Engineer: The target is a bacterial response regulator receiver domain-containing protein, possibly just one domain of it: MVQAPTLLLIDDDADDQEIFSIALQNISTLIRFVISDNCKEALEKLTKDKMFKPDFIFLDLNMPGMSGSQCLAEIKKQKRLKHIPVIIYTTSSGQRDKEETKKLGANYFLTKPTDINKLITILKKILSGEEKFVEAQ

The starting binder is a nanobody of 119 residues: QVQLVESGGGVVQPGRSLRLSCAASGFTISNYTLGWYRQAPGKQRELVALIFIFFSVTRYADSVKGRFTISRDNSKNTMYLQMNSLKPEDTAVYYCARILDDPNNPDYWGQGTQVTVSS

How does it sit on the target?

Analyst: It has no reliable placement, so its contacts are unknown. All structures and binding effects here come from computation, not measurement. Residues are numbered sequentially along each chain, without an antibody scheme. Each step is compared with the parent sequence, the best design so far.

Engineer: What happens with phenylalanine 52 to isoleucine and phenylalanine 55 to isoleucine, in the binder's CDR2 loop?

Analyst: Computed binding goes down. Two aromatic rings give way to smaller, branched side chains that are still hydrophobic. Neither version has a dependable pose, so contacts cannot explain the loss.

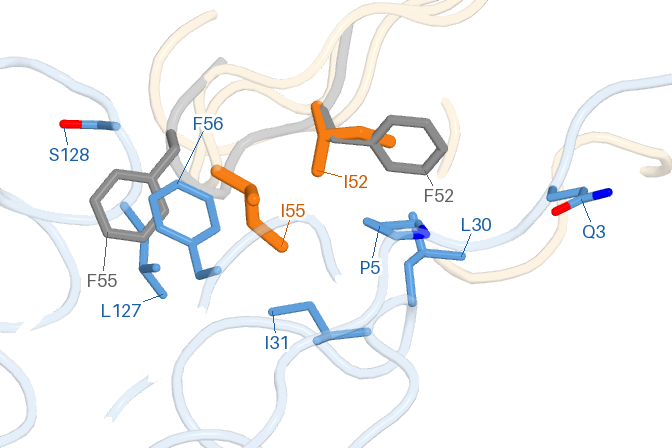
Isoleucine substitutions at binder positions 52 and 55, with old side chains gray, new ones orange, and target residues including Pro5, Leu30 and Phe56 blue. The close-ups each come from a single predicted structure, whose polar contacts are dashed; a bond that most other predictions lack is treated as absent in the text.

Engineer: And phenylalanine 55 to valine with valine 57 to isoleucine?

Analyst: Predicted affinity is about the same, although a defined pose appears. Binder Val55 forms a backbone-to-backbone hydrogen bond with target Leu127 and rests against Ser128, while binder Ile57 meets target Pro5, Asp55 and Phe56. These CDR2 contacts bring no clear advantage, so the parent sequence stays.

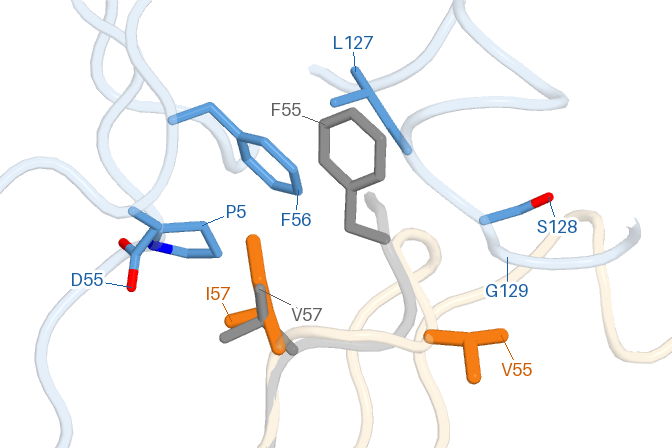
Phenylalanine 55 to valine and valine 57 to isoleucine near target Pro5, Phe56 and Leu127, with the old binder laid onto the new pose.

Engineer: What about phenylalanine 52 to isoleucine with phenylalanine 55 to valine?

Analyst: Predicted affinity decreases, and the placement is uncertain. Both losing pairs share Ile52, which casts suspicion on removing that ring, though neither isolates it.

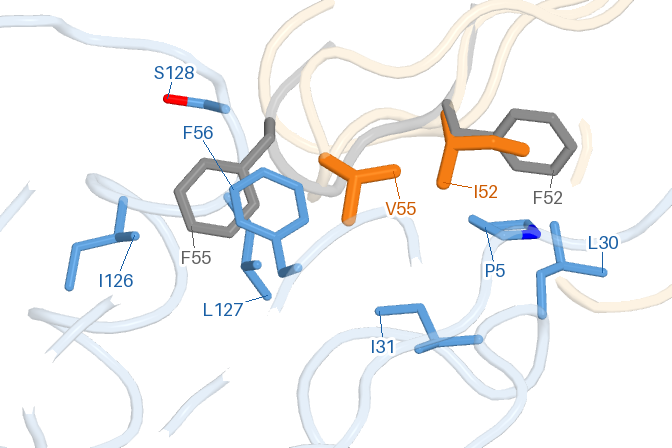
Phenylalanine 52 to isoleucine and phenylalanine 55 to valine, with target Pro5, Leu30 and Leu127.

Engineer: Suppose phenylalanine 52 to isoleucine comes with aspartate 101 to tyrosine, in CDR3.

Analyst: Computed binding goes down again. CDR2 loses a ring while CDR3 trades a negative charge for one. With no trustworthy pose, either substitution could be responsible.

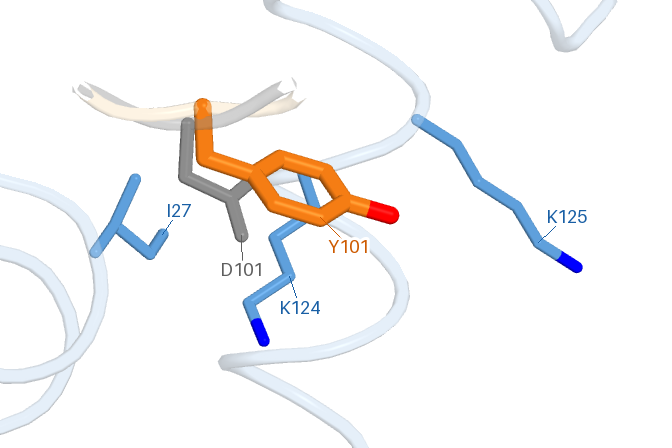
Aspartate 101 to tyrosine near target Ile27, Lys124 and Lys125, with the old binder laid onto the new pose.

Engineer: What does phenylalanine 55 to isoleucine do alone?

Analyst: Computed binding holds about level. The binder does take a defined position, with Ile55 against a hydrophobic patch of target Pro5, Ile31, Phe56 and Leu127. The substitution is not carried forward from this step, but its neutrality suggests that Ile52 causes the loss when the two are paired.

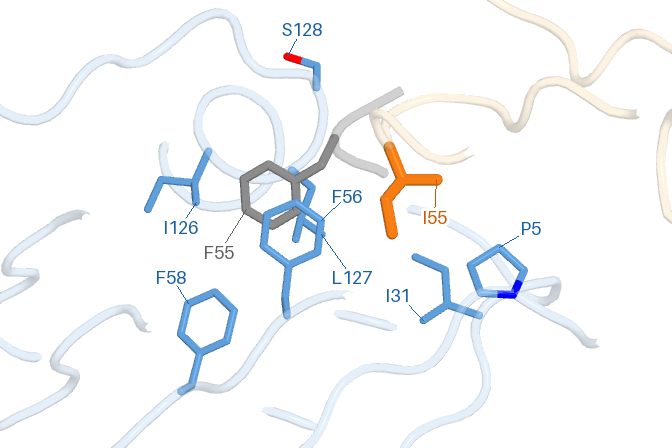
Phenylalanine 55 to isoleucine, with target Pro5, Ile31, Phe56 and Leu127.

Engineer: And its neighbour, phenylalanine 54 to proline?

Analyst: Predicted affinity is essentially unchanged. Proline removes an aromatic group and restricts the CDR2 backbone, but the binder's position remains unresolved. The starting design is still the parent sequence.

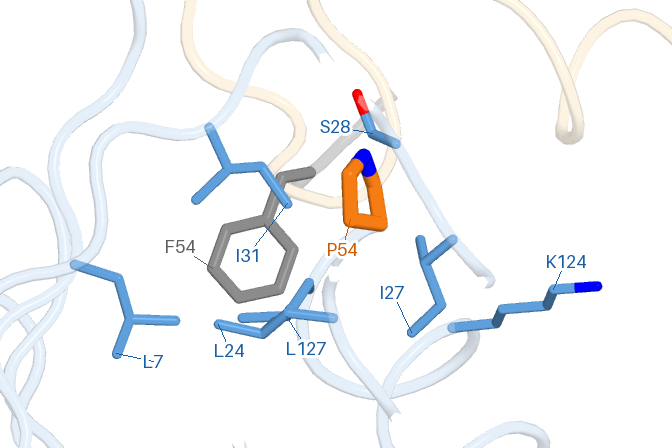
Phenylalanine 54 to proline, with target Leu24, Ile27 and Ile31.

Engineer: How does valine 57 to phenylalanine fare with arginine 59 to serine?

Analyst: Predicted affinity decreases. This step adds bulk at one CDR2 position and removes a long, positively charged side chain at another. There are no reliable contacts to show which matters.

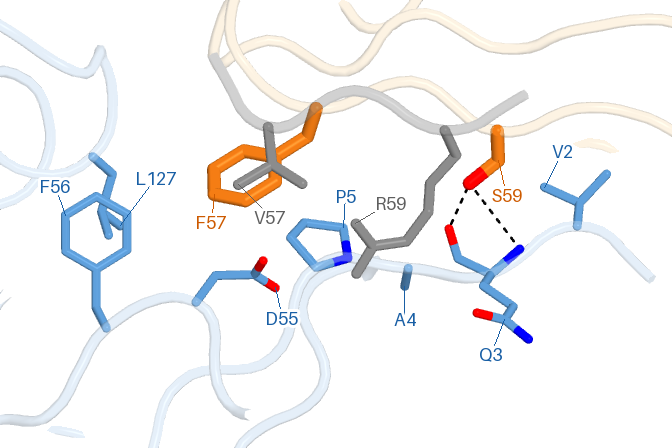
Valine 57 to phenylalanine and arginine 59 to serine, with target Val2, Pro5 and Asp55.

Engineer: What about aspartate 101 to tyrosine by itself?

Analyst: Computed binding goes down. Here the loss belongs to one substitution, so this CDR3 position appears to suit a small acid better than a large aromatic. Without a settled pose, the reason stays open.

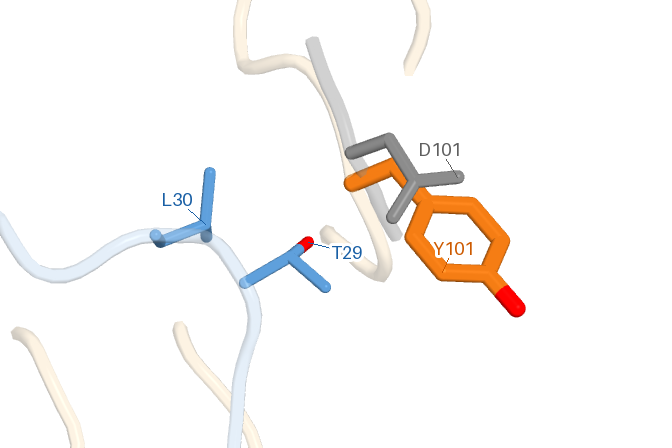
Aspartate 101 to tyrosine, with target Thr29 and Leu30.

Engineer: And valine 57 to tryptophan with arginine 59 to aspartate?

Analyst: There is a decrease in predicted affinity, again with no dependable placement. Position 57 grows much larger and the charge at 59 reverses. Both pairs tried at these two positions enlarge Val57 and remove Arg59, so the effects cannot be separated.

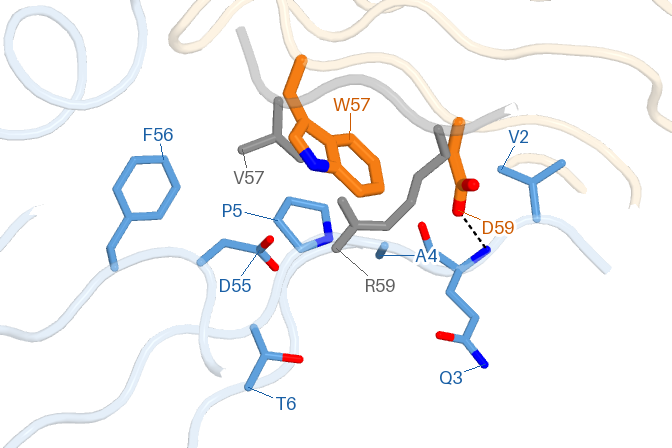
Valine 57 to tryptophan and arginine 59 to aspartate, with target Gln3, Pro5 and Asp55.

Engineer: What comes of isoleucine 53 to valine with phenylalanine 54 to alanine?

Analyst: Computed binding stays about where it was, and the parent sequence is retained. Both CDR2 side chains shrink, and the pose stays uncertain. As with proline, losing the Phe54 ring seems to cost little.

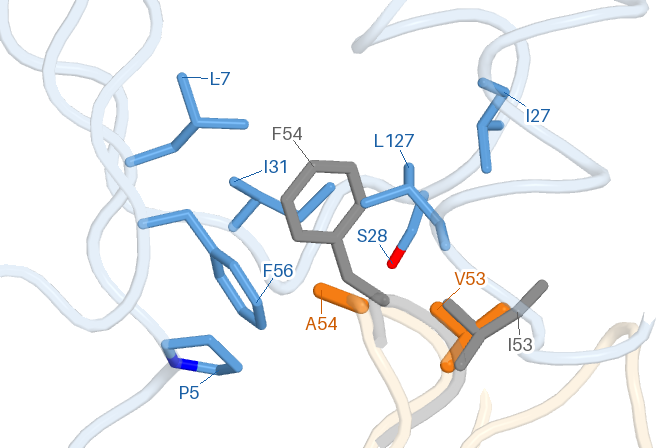
Isoleucine 53 to valine and phenylalanine 54 to alanine, with target Ile27, Ile31 and Leu127.

Engineer: How about phenylalanine 52 to proline?

Analyst: Predicted affinity decreases, with no pose firm enough to show why. Proline both removes the aromatic ring and constrains the backbone. Since every variant with isoleucine here also loses ground, the simplest inference is that the binder benefits from the Phe52 ring itself.

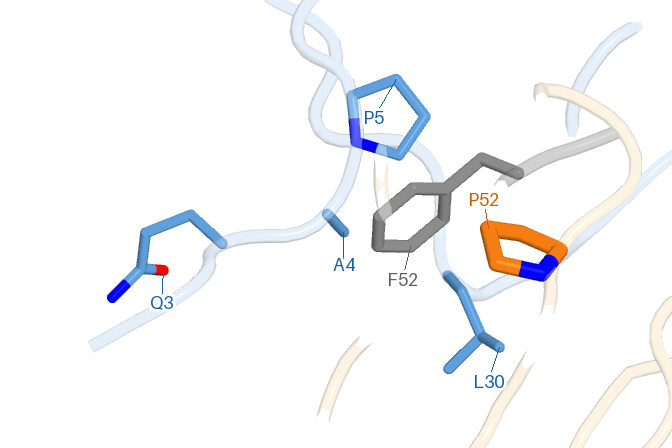
Phenylalanine 52 to proline, with target Gln3, Ala4, Pro5 and Leu30.

Engineer: What about phenylalanine 54 to proline with phenylalanine 55 to isoleucine?

Analyst: Computed binding goes up, and this becomes the parent sequence. The binder now has a defined pose, with Pro54 against target Ile27 and Ile55 against target Ile31, Phe56 and Leu127. Neither substitution helps alone. One plausible reading is that proline shapes the loop so that the branched isoleucine fits the hydrophobic patch better.

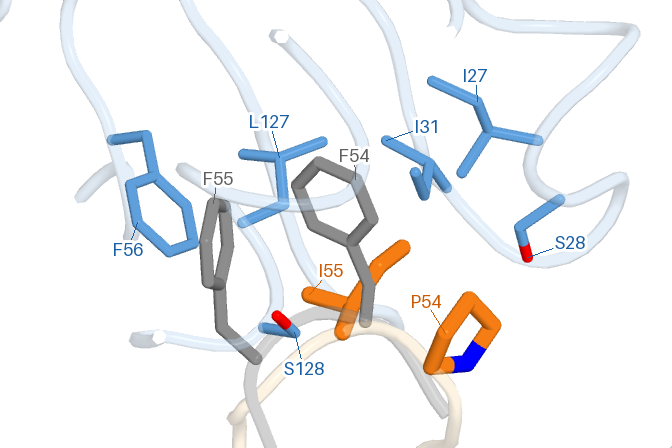
Phenylalanine 54 to proline and phenylalanine 55 to isoleucine near target Ile27, Ile31, Phe56 and Leu127, with the old binder laid onto the new pose.

Engineer: From there, what do leucine 50 to tyrosine and serine 56 to asparagine do?

Analyst: Computed binding goes down sharply. In the parent's CDR2, Leu50 lies against target Val2, while Ser56 makes a backbone-to-backbone hydrogen bond with target Leu127 and touches Ser128. The variant loses its reliable placement. Tyrosine may be too bulky beside Val2, or asparagine may favor a different loop shape, but the pair does not tell these apart.

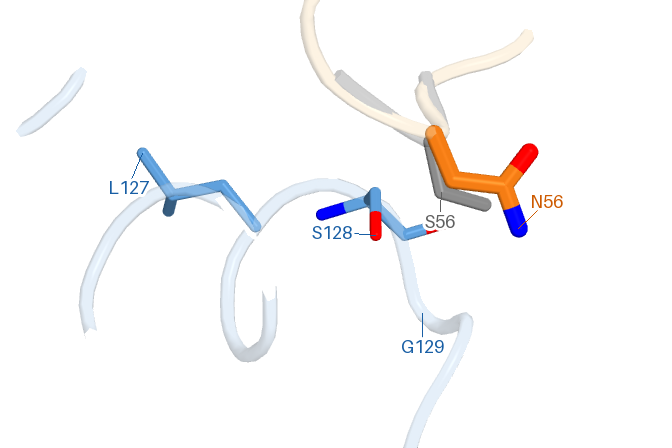
Serine 56 to asparagine, with target Leu127, Ser128 and Gly129.

Engineer: And valine 57 to lysine with proline 103 to isoleucine?

Analyst: Predicted affinity decreases. Binder Val57 sits against target Pro5 and Asp55 in the parent, and Pro103 in CDR3 just grazes target Leu30. After the substitutions, the pose is uncertain. A lysine near Asp55 might look attractive, but it also gives up a compact hydrophobic side chain beside Pro5, and removing proline may loosen CDR3. Either could account for the loss.

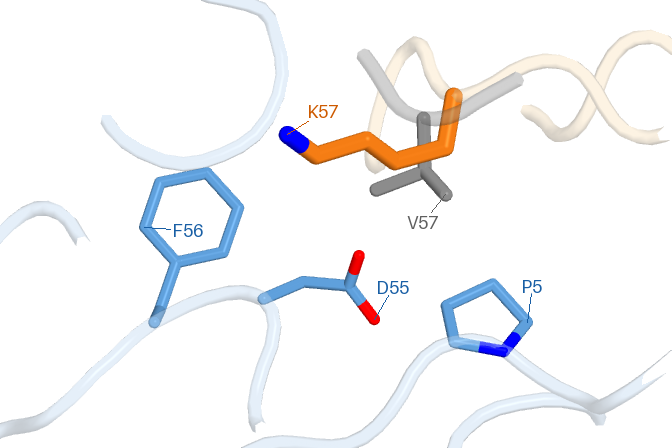
Valine 57 to lysine, with target Pro5, Asp55 and Phe56.

Engineer: What follows from serine 56 to aspartate with aspartate 101 to phenylalanine?

Analyst: A large decrease in predicted affinity. The parent has Ser56 bonded to the backbone of target Leu127 and Asp101 lightly brushing target Thr29 and Leu30, whereas the variant cannot be placed with confidence. Phenylalanine at 101 echoes the unfavorable tyrosine there, although the new negative charge at 56 may also contribute.

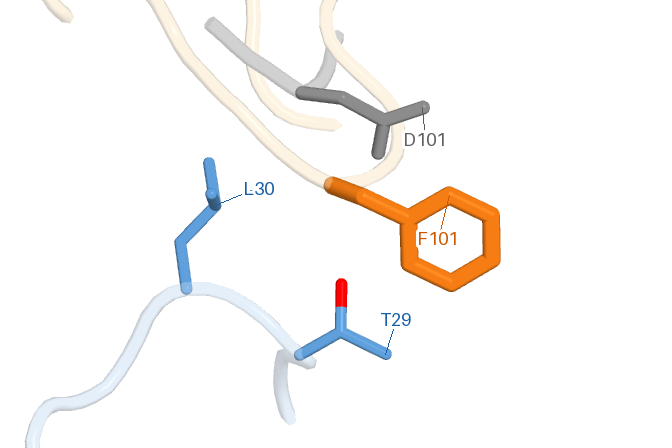
Aspartate 101 to phenylalanine, with target Thr29 and Leu30.

Engineer: How does serine 56 to arginine fare with leucine 100 to aspartate?

Analyst: Predicted affinity increases, and both substitutions join the parent sequence. Binder Arg56 keeps the backbone hydrogen bond to target Leu127 and the contact with Ser128. In CDR3, Asp100 only skims target Leu30, as leucine does in the previous parent. The contacts are essentially the same, so they do not explain the gain, and neither substitution can take the credit alone.

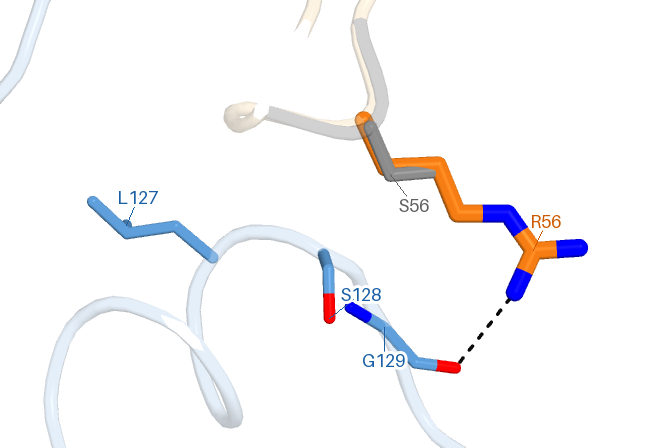
Serine 56 to arginine, with target Leu127, Ser128 and Gly129.

Engineer: And proline 103 to tryptophan?

Analyst: Computed binding goes up by a large margin, and the substitution is kept. Where proline hardly reaches target Leu30, binder Trp103 lies against both Leu30 and Ala4. Its broad ring system probably covers nonpolar surface on two target loops that proline leaves exposed. The earlier isoleucine here comes paired with Lys57, so it does not settle whether a smaller hydrophobic side chain could serve.

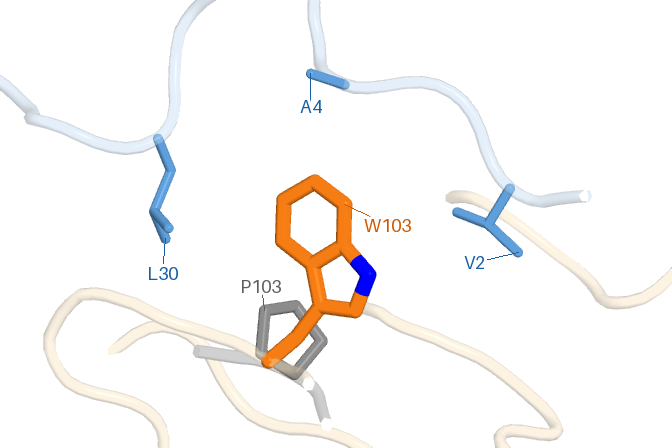
Proline 103 to tryptophan, with target Val2, Ala4 and Leu30.

Engineer: Which design comes out best overall?

Analyst: The one that combines phenylalanine 54 to proline, phenylalanine 55 to isoleucine, serine 56 to arginine, leucine 100 to aspartate and proline 103 to tryptophan. Its predicted affinity is far above that of the start, and its interface is modelled with confidence. Its sequence is: QVQLVESGGGVVQPGRSLRLSCAASGFTISNYTLGWYRQAPGKQRELVALIFIPIRVTRYADSVKGRFTISRDNSKNTMYLQMNSLKPEDTAVYYCARIDDDWNNPDYWGQGTQVTVSS

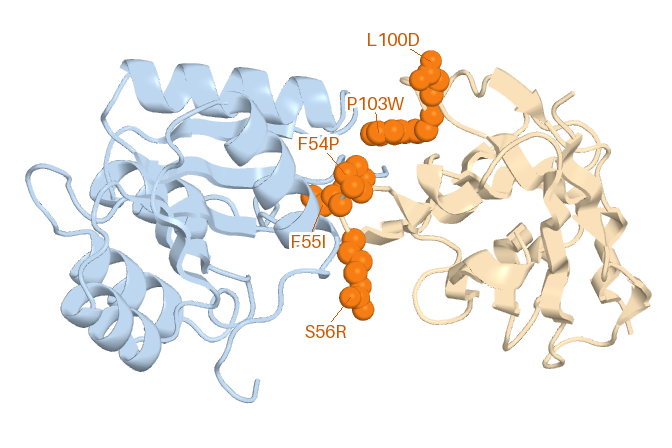
The whole final complex, with the target pale blue, the binder pale orange, and side chains that differ from the start as orange spheres.

Engineer: So what does this target want from a binder?

Analyst: The predictions favor a mostly hydrophobic interface carried by CDR2. That means an aromatic ring at binder position 52 against target Pro5 and Leu30, proline at 54 against Ile27, and a branched hydrophobic side chain at 55 in the patch of Pro5, Ile31, Phe56 and Leu127. Pro54 and Ile55 help only together. From CDR3, a large aromatic at 103 covers target Ala4 and Leu30, and gives the clearest gain from a single substitution. Binder Thr33 in CDR1 and Leu47 in the framework add contacts with target Leu30 and Val2 respectively, though no step tests them.

Polar contacts accompany this packing. Binder position 56 pairs its backbone with that of target Leu127, with arginine favored there alongside aspartate at 100. A compact Val57 on the binder meets target Pro5 and Asp55. Binder Arg59 forms a salt bridge with that aspartate, hydrogen bonds to the backbone of target Gln3 and Ala4, and rests on Val2.

The predictions argue against replacing Phe52 or putting an aromatic at 101. They also disfavor tyrosine at 50, asparagine or aspartate at 56, an aromatic or lysine at 57, and the loss of Arg59, although each of those warnings rests on paired substitutions.